# Nanobody mutations at the interface with a Clostridiaceae glutaredoxin domain-containing protein

The target was a glutaredoxin domain-containing protein from Clostridiaceae.

Target sequence: MKYLLITSKGCNRCEIAKKLLEENGMEFKEVDAFSPEGIDAILTYNTNTNPAIIDTINKRVYSISEFREFIRLKNI

Starting nanobody binder, numbered sequentially: QVQLVETGGGLVQPGGSLKLSCAASGSISGVNVMGWYRQAPGKQRELVATMESDGVIYSEDSVKGRFTISRDNAKNTVYLQMNSLKPEDTAVYYCNALFAGGGFRPYWGQGTQVTVSS

Predicted starting complex, target first:
């Protein structure tokens, strides 16, 4: 599993992030931000975006807009 | 912004009890999860217990049944009741608060020393 999708209840944009990953065929695990695993990920990667898309291999954090741009650049 | 100050640490004999407090300088009414971590000399900081705003609690297996996290919103304070203390519980205990507005915002206290020794 390459990506973690950090989500939380009450998150307005979390379904958007999930669809973005699914539509682009990304292997990911959805993790509740407030679970022990989610908190550990937030602290480890210094995550300051909500929701957060974490590339665990390259150790990089994306917001939704950053991930869209990453996908766009990857396809040119 | 929120500042966190831990109190209640000290020296206690094995089998004893302590209650740690974490007082916040600002309101914690919007906090999404509060937690306690500990770090023993020469070891990595480890999770002890967390409490979500809806009351969901998680505890590390080594402290289950012995430690209880609680909070008092009127006092802007979170607590860790520690019973049946063992020498391996010796560590600096840190309070953490996590807010999840437009972005995740963690805050840490400075820590309080707990020493369990005869």

All structures and binding outcomes described here were predicted by computation, and none was measured in an assay.

## CDR3 and CDR1

G101→R + P106→V was predicted to improve binding over the starting design. In the binder's CDR3, G101 had made a backbone hydrogen bond to target N50, whereas arginine found no stable partner. Valine lay against target L43, as proline had, and binder F104 gained a backbone-to-backbone hydrogen bond with target N48. Removing the rigid proline may have let the loop settle differently, although neither mutation was tested alone. This variant became the baseline, the best design so far, on which further mutations were made.

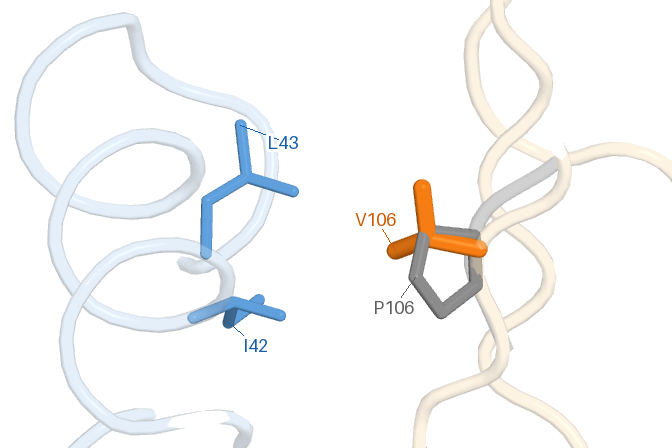
P106→V beside target I42 and L43, with the old side chain in gray, the new one in orange and target residues in blue. Throughout, dashed lines are the polar contacts of just the one model drawn; some don't hold up in repeat predictions, and the text doesn't count them.

With G102→R on the binder, predicted affinity fell sharply relative to the baseline. This CDR3 glycine had no persistent contact with the target, and arginine only grazed target N48. The contacts did not explain so large a loss, but the loop may need a backbone conformation here that glycine adopts more easily.

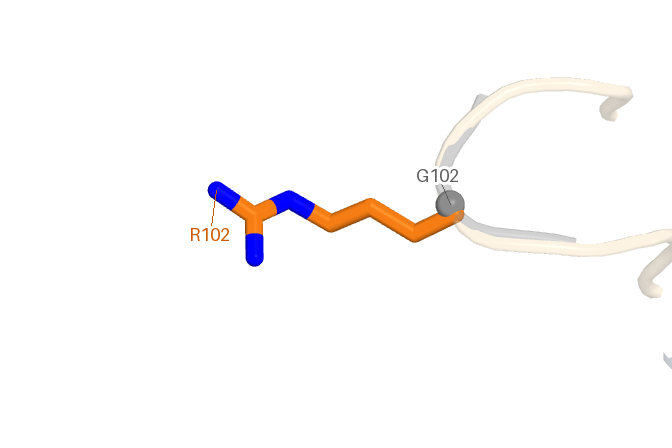
G102→R, with no target residue near enough to be drawn.

Versus the baseline, the L98→N variant was predicted to be a much weaker binder. Leucine in CDR3 had rested against target F34 and I42, and with asparagine no reliable binding arrangement emerged. The two side chains are similar in size, so the likely cause was the placement of a polar amide against a hydrophobic surface, where it would give up water without finding hydrogen-bond partners.

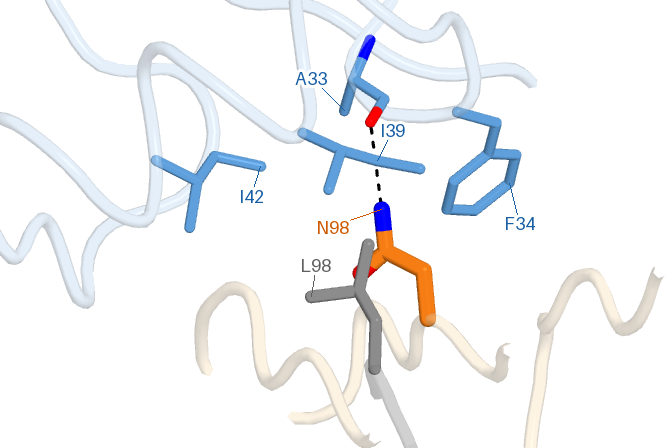
L98→N with target A33, F34, I39 and I42.

The computed outcome of G30→S + V31→F was negative for binding. Neither CDR1 position engaged the target consistently before or after mutation, so any effect was presumably indirect, perhaps through the shape of the loop. The baseline was retained.

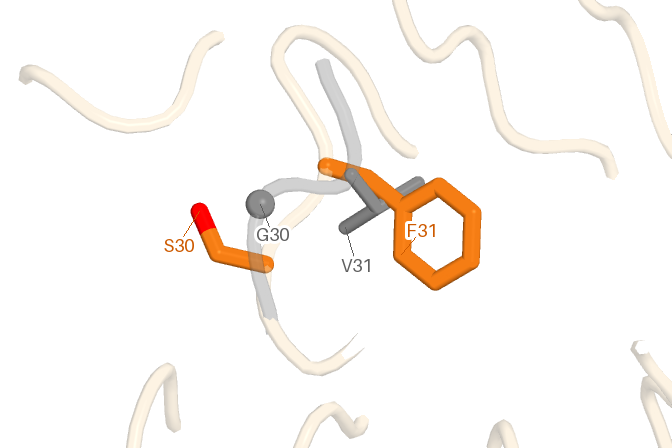
G30→S + V31→F, with no target residue within drawing range.

## The region around CDR3 position 104

In predicted binding, the G103→T variant was essentially unchanged. Binder G103 had only brushed the target loop formed by N48, T49 and N50, while threonine settled against N48. Binder G102 gained a backbone hydrogen bond to target N50, but F104 lost its backbone bond with target N48. These changes may have cancelled, and the mutation was not carried forward.

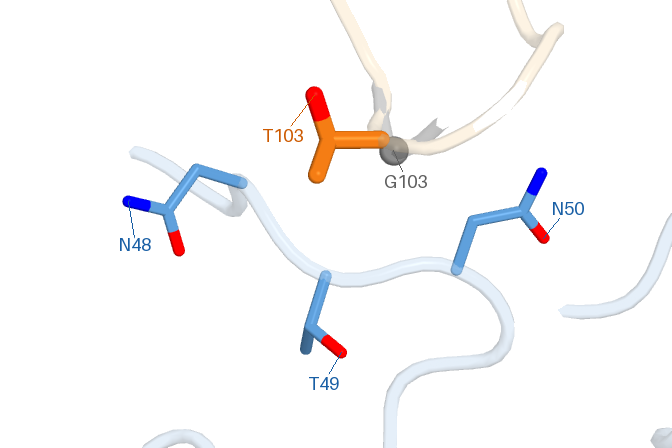
G103→T next to target N48, T49 and N50.

Upon A100→Q + G103→S + F104→L, the complex was predicted to form far less readily. In the baseline, binder F104 nestled among target I6, A33, I42, T47, T49 and N50, while A100 touched target F34 and bonded through its backbone to target N50. The variant could not be placed on the target with confidence. Leucine may have underfilled the phenylalanine site, or glutamine may have crowded the space occupied by alanine, but the effects of the three mutations could not be separated.

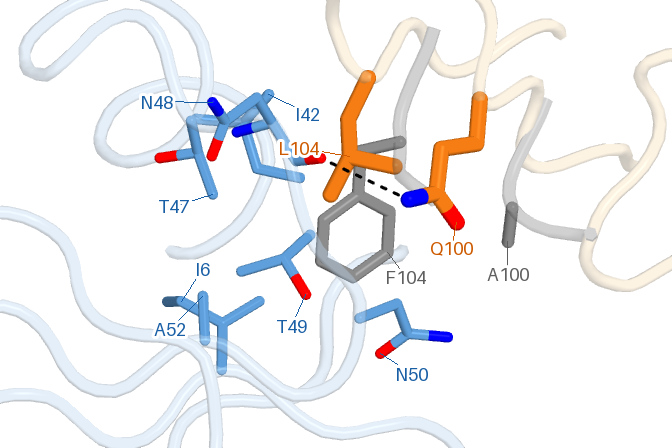
F104→L and A100→Q with target I6, I42, T47, N48, T49, N50 and A52.

L98→Y + F104→L was predicted to weaken binding severely, again leaving the position of the binder uncertain. The pair enlarged the side chain facing target F34 and I42 and shrank the one reaching target I6 and A33. Both positions remained largely hydrophobic, which suggested that shape mattered as well as nonpolar character.

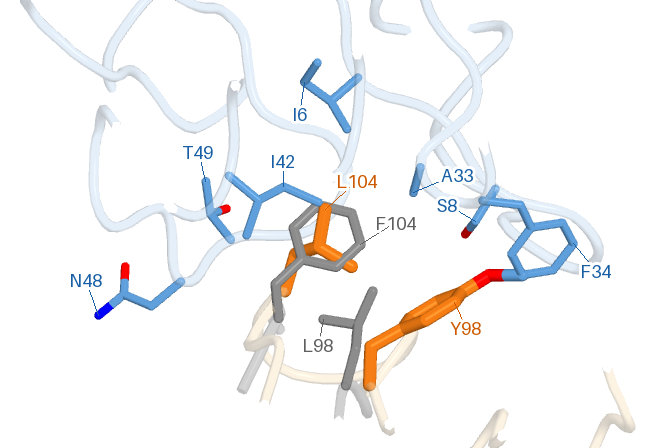
F104→L and L98→Y with target I6, S8, A33, F34, I42, N48 and T49.

With E52→Y + A100→H + F104→Y on the binder, computed affinity dropped far below the baseline, and no dependable complex was obtained. In the baseline, E52 of CDR2 formed a salt bridge with target K9 and, like A100, lay against target F34. The variant removed that charge, placed bulky rings at both positions and added a hydroxyl to the enclosed ring at 104. Any of these could have disrupted the fit.

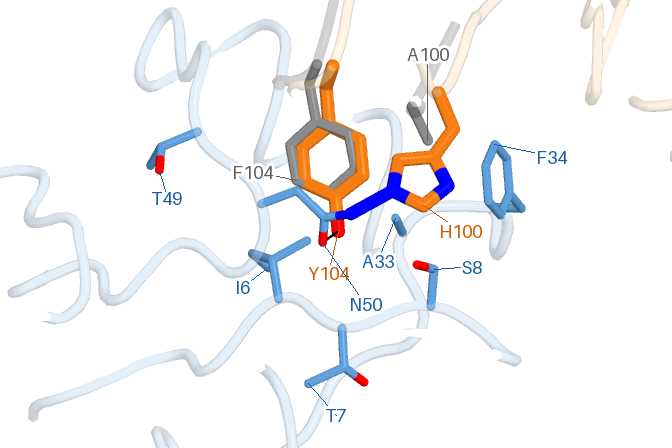
F104→Y and A100→H with target I6, T7, S8, A33, F34, T49 and N50.

Compared with the baseline, E52→S + F104→W was expected to give a far weaker binder. Tryptophan kept the contacts of phenylalanine, packed additionally against target N48 and hydrogen-bonded to the backbone of target T49. Serine, however, reached neither K9 nor F34 of the target, and binder A100 lost its backbone bond to target N50. The larger ring may have displaced the loop, or the short serine may have left F34 poorly covered. In either case, extra contacts at 104 did not guarantee a better design.

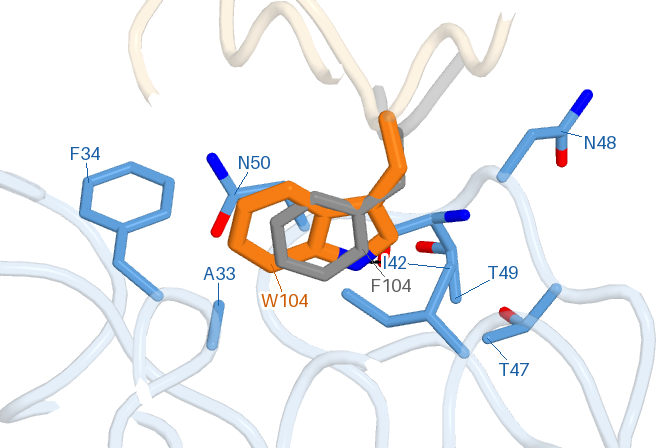
F104→W among target A33, F34, I42, T47, N48, T49 and N50.

The computed effect of G103→I on binding was unfavorable. Like threonine, isoleucine leaned on target N48, and binder G102 acquired a backbone bond to target N50. Binder F104 gained contact with target N48 and lost it with T47. Since threonine is also branched near the backbone and had been tolerated, the cost may have come from putting a wholly nonpolar branched group beside a polar loop. The baseline still carried only G101→R + P106→V.

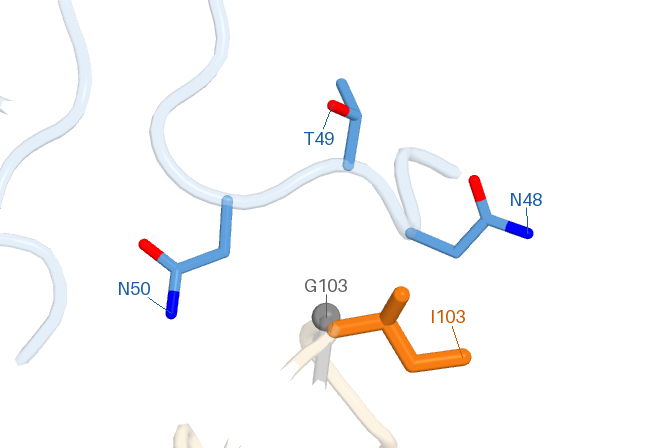
G103→I next to target N48, T49 and N50.

## CDR2 and the adjoining surface

In terms of modelled binding, the E52→R + Y58→M variant was greatly impaired. Arginine exchanged the salt bridge with target K9 for one with target D32 and stayed against F34. Methionine, also in CDR2, touched target S35 as well as P36, which tyrosine had covered, but the binder's framework residue L47 lost contact with P36. A positive charge near K9, or the loss of a flat ring against the proline, may have outweighed the new ion pair.

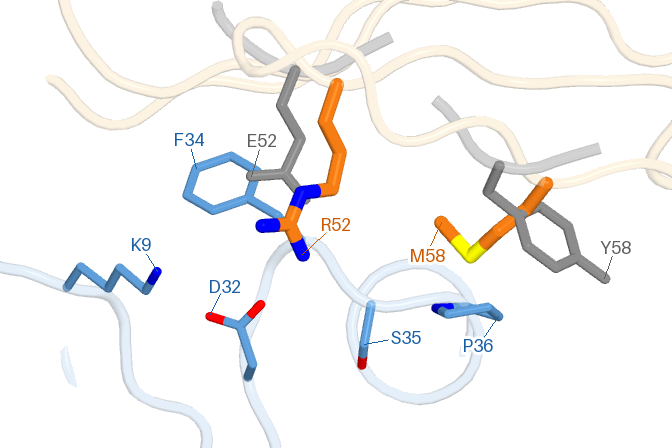
E52→R + Y58→M with target K9, D32, F34, S35 and P36.

Upon Y58→F + N96→T, the complex was expected to form much less readily. Phenylalanine preserved the contact with target P36, and position 96 of the binder's CDR3 had no lasting target contact with either side chain. Binder F104 lost its backbone bond with target N48, but the same loss had accompanied the neutral G103→T, so the contacts did not account for the size of the decline.

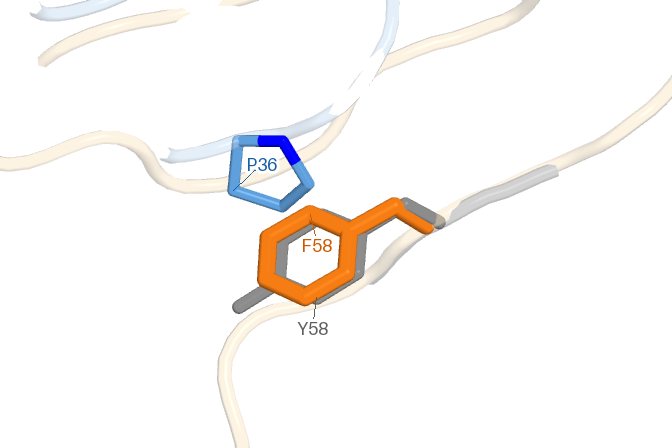
Y58→F against target P36.

E52→Q was predicted to strengthen binding. Glutamine gave up the salt bridge with target K9, kept the packing against target F34 and formed a hydrogen bond to the F34 backbone. Its amide has about the reach of glutamate but can donate hydrogen bonds, and it carries no charge to be repelled by target D32, which had lain close to E52 in the starting design. A neutral group therefore appeared to suit this site of mixed charge. The variant became the new baseline.

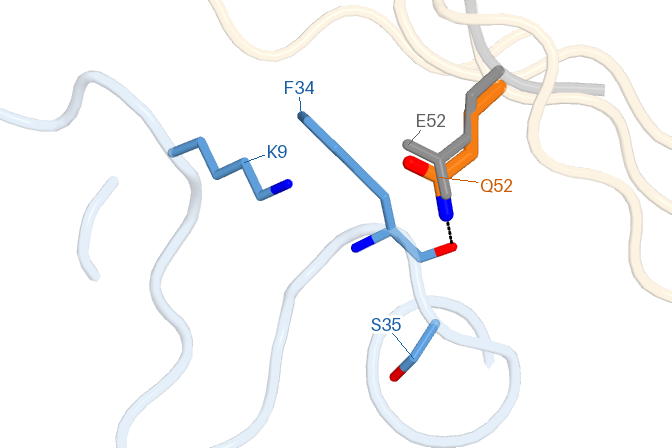
E52→Q with target K9, F34 and S35.

With T50→Y + Q52→V + F104→N on the binder, predicted affinity decreased steeply, and the binding arrangement became uncertain. T50 of CDR2 had only skimmed target I39, and tyrosine added considerable bulk there. Valine could not reproduce the side-chain hydrogen bond of Q52, and asparagine offered a small polar group to a site lined partly by target I6, A33 and I42. Each was a plausible contributor.

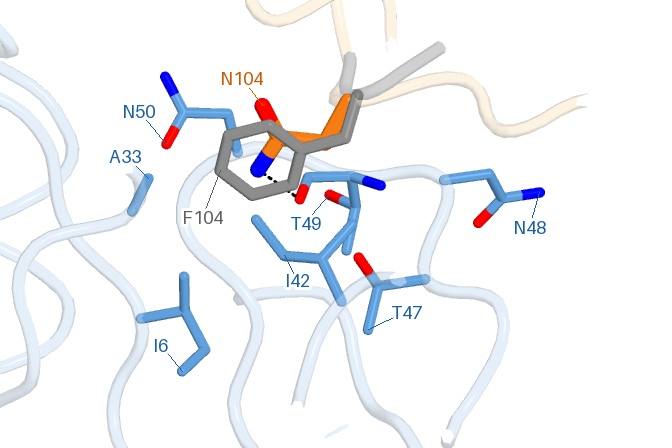
F104→N with target I6, A33, I42, T47, N48, T49 and N50.

Against the baseline, the Q52→L + L98→Y + F104→Q variant was computed to bind far more weakly, with no trustworthy placement on the target. Leucine removed the amide that bonded to the backbone of target F34, tyrosine enlarged the residue facing target F34 and I42, and glutamine replaced the aromatic ring at 104 with a flexible polar chain. The loss could not be assigned to any one of them.

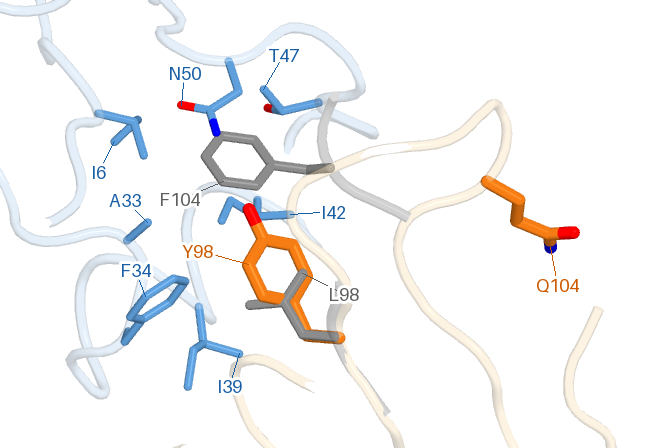
F104→Q and L98→Y, laid onto the earlier design's pose, with target I6, A33, F34, I39, I42, T47 and N50.

The computed outcome of N32→G + T50→Q + G103→R was positive for binding. Glycine in CDR1 retained little of the contact that asparagine had made with target F34. Binder Q50, longer than threonine, hydrogen-bonded to the backbone of target F34 and lay against P36, while R103 rested on target N48. Elsewhere in the binder, L98 extended its packing to target A33 and I39, G102 bonded through its backbone to target N50, and F104 lost contact with target T47. Closer engagement around F34 offered a plausible explanation, though no mutation was isolated. All three were kept.

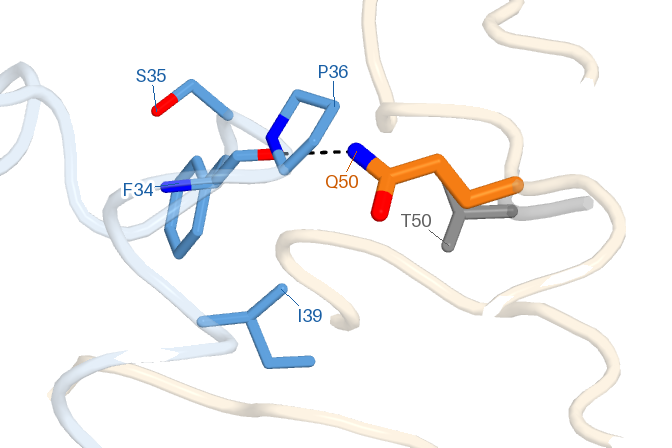
T50→Q with target F34, S35, P36 and I39.

## The interface as a whole

This last variant was the best overall, combining N32→G, T50→Q, E52→Q, G101→R, G103→R and P106→V. Its interface was modelled with confidence, and it was predicted to bind far better than the starting design.

Final binder sequence: QVQLVETGGGLVQPGGSLKLSCAASGSISGVGVMGWYRQAPGKQRELVAQMQSDGVIYSEDSVKGRFTISRDNAKNTVYLQMNSLKPEDTAVYYCNALFARGRFRVYWGQGTQVTVSS

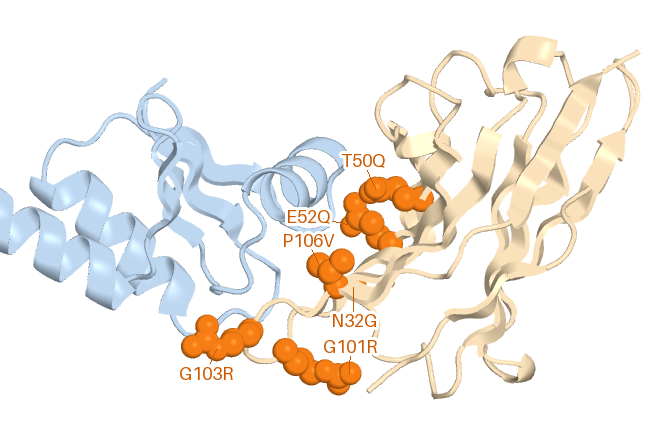
The final complex, with the target in pale blue, the binder in pale orange and the side chains that differ from the start as orange spheres.

The predictions favored a hydrophobic center of closely matched shape, with binder F104 among target I6, A33, I42 and the N48–N50 loop, and binder L98 against target A33, F34, I39 and I42. Binder V33 and the small A100 flanked target F34, L47 and Y58 covered target P36, and Y37, V106 and W108 met target L43. Polar recognition came from neutral glutamines at binder positions 50 and 52, both bonded to the backbone of target F34, and from the CDR3 backbone along target N48 and N50. Position 103 accepted threonine and, alongside other mutations, arginine.

The clearest substitutions to avoid, according to the predictions, were a polar asparagine at 98, arginine in place of G102 and isoleucine at 103. Every variant that replaced F104, A100 or Y58 also fared much worse, although always with other mutations present. At position 52, the predictions preferred a neutral amide that reached the target backbone over a glutamate that formed a salt bridge.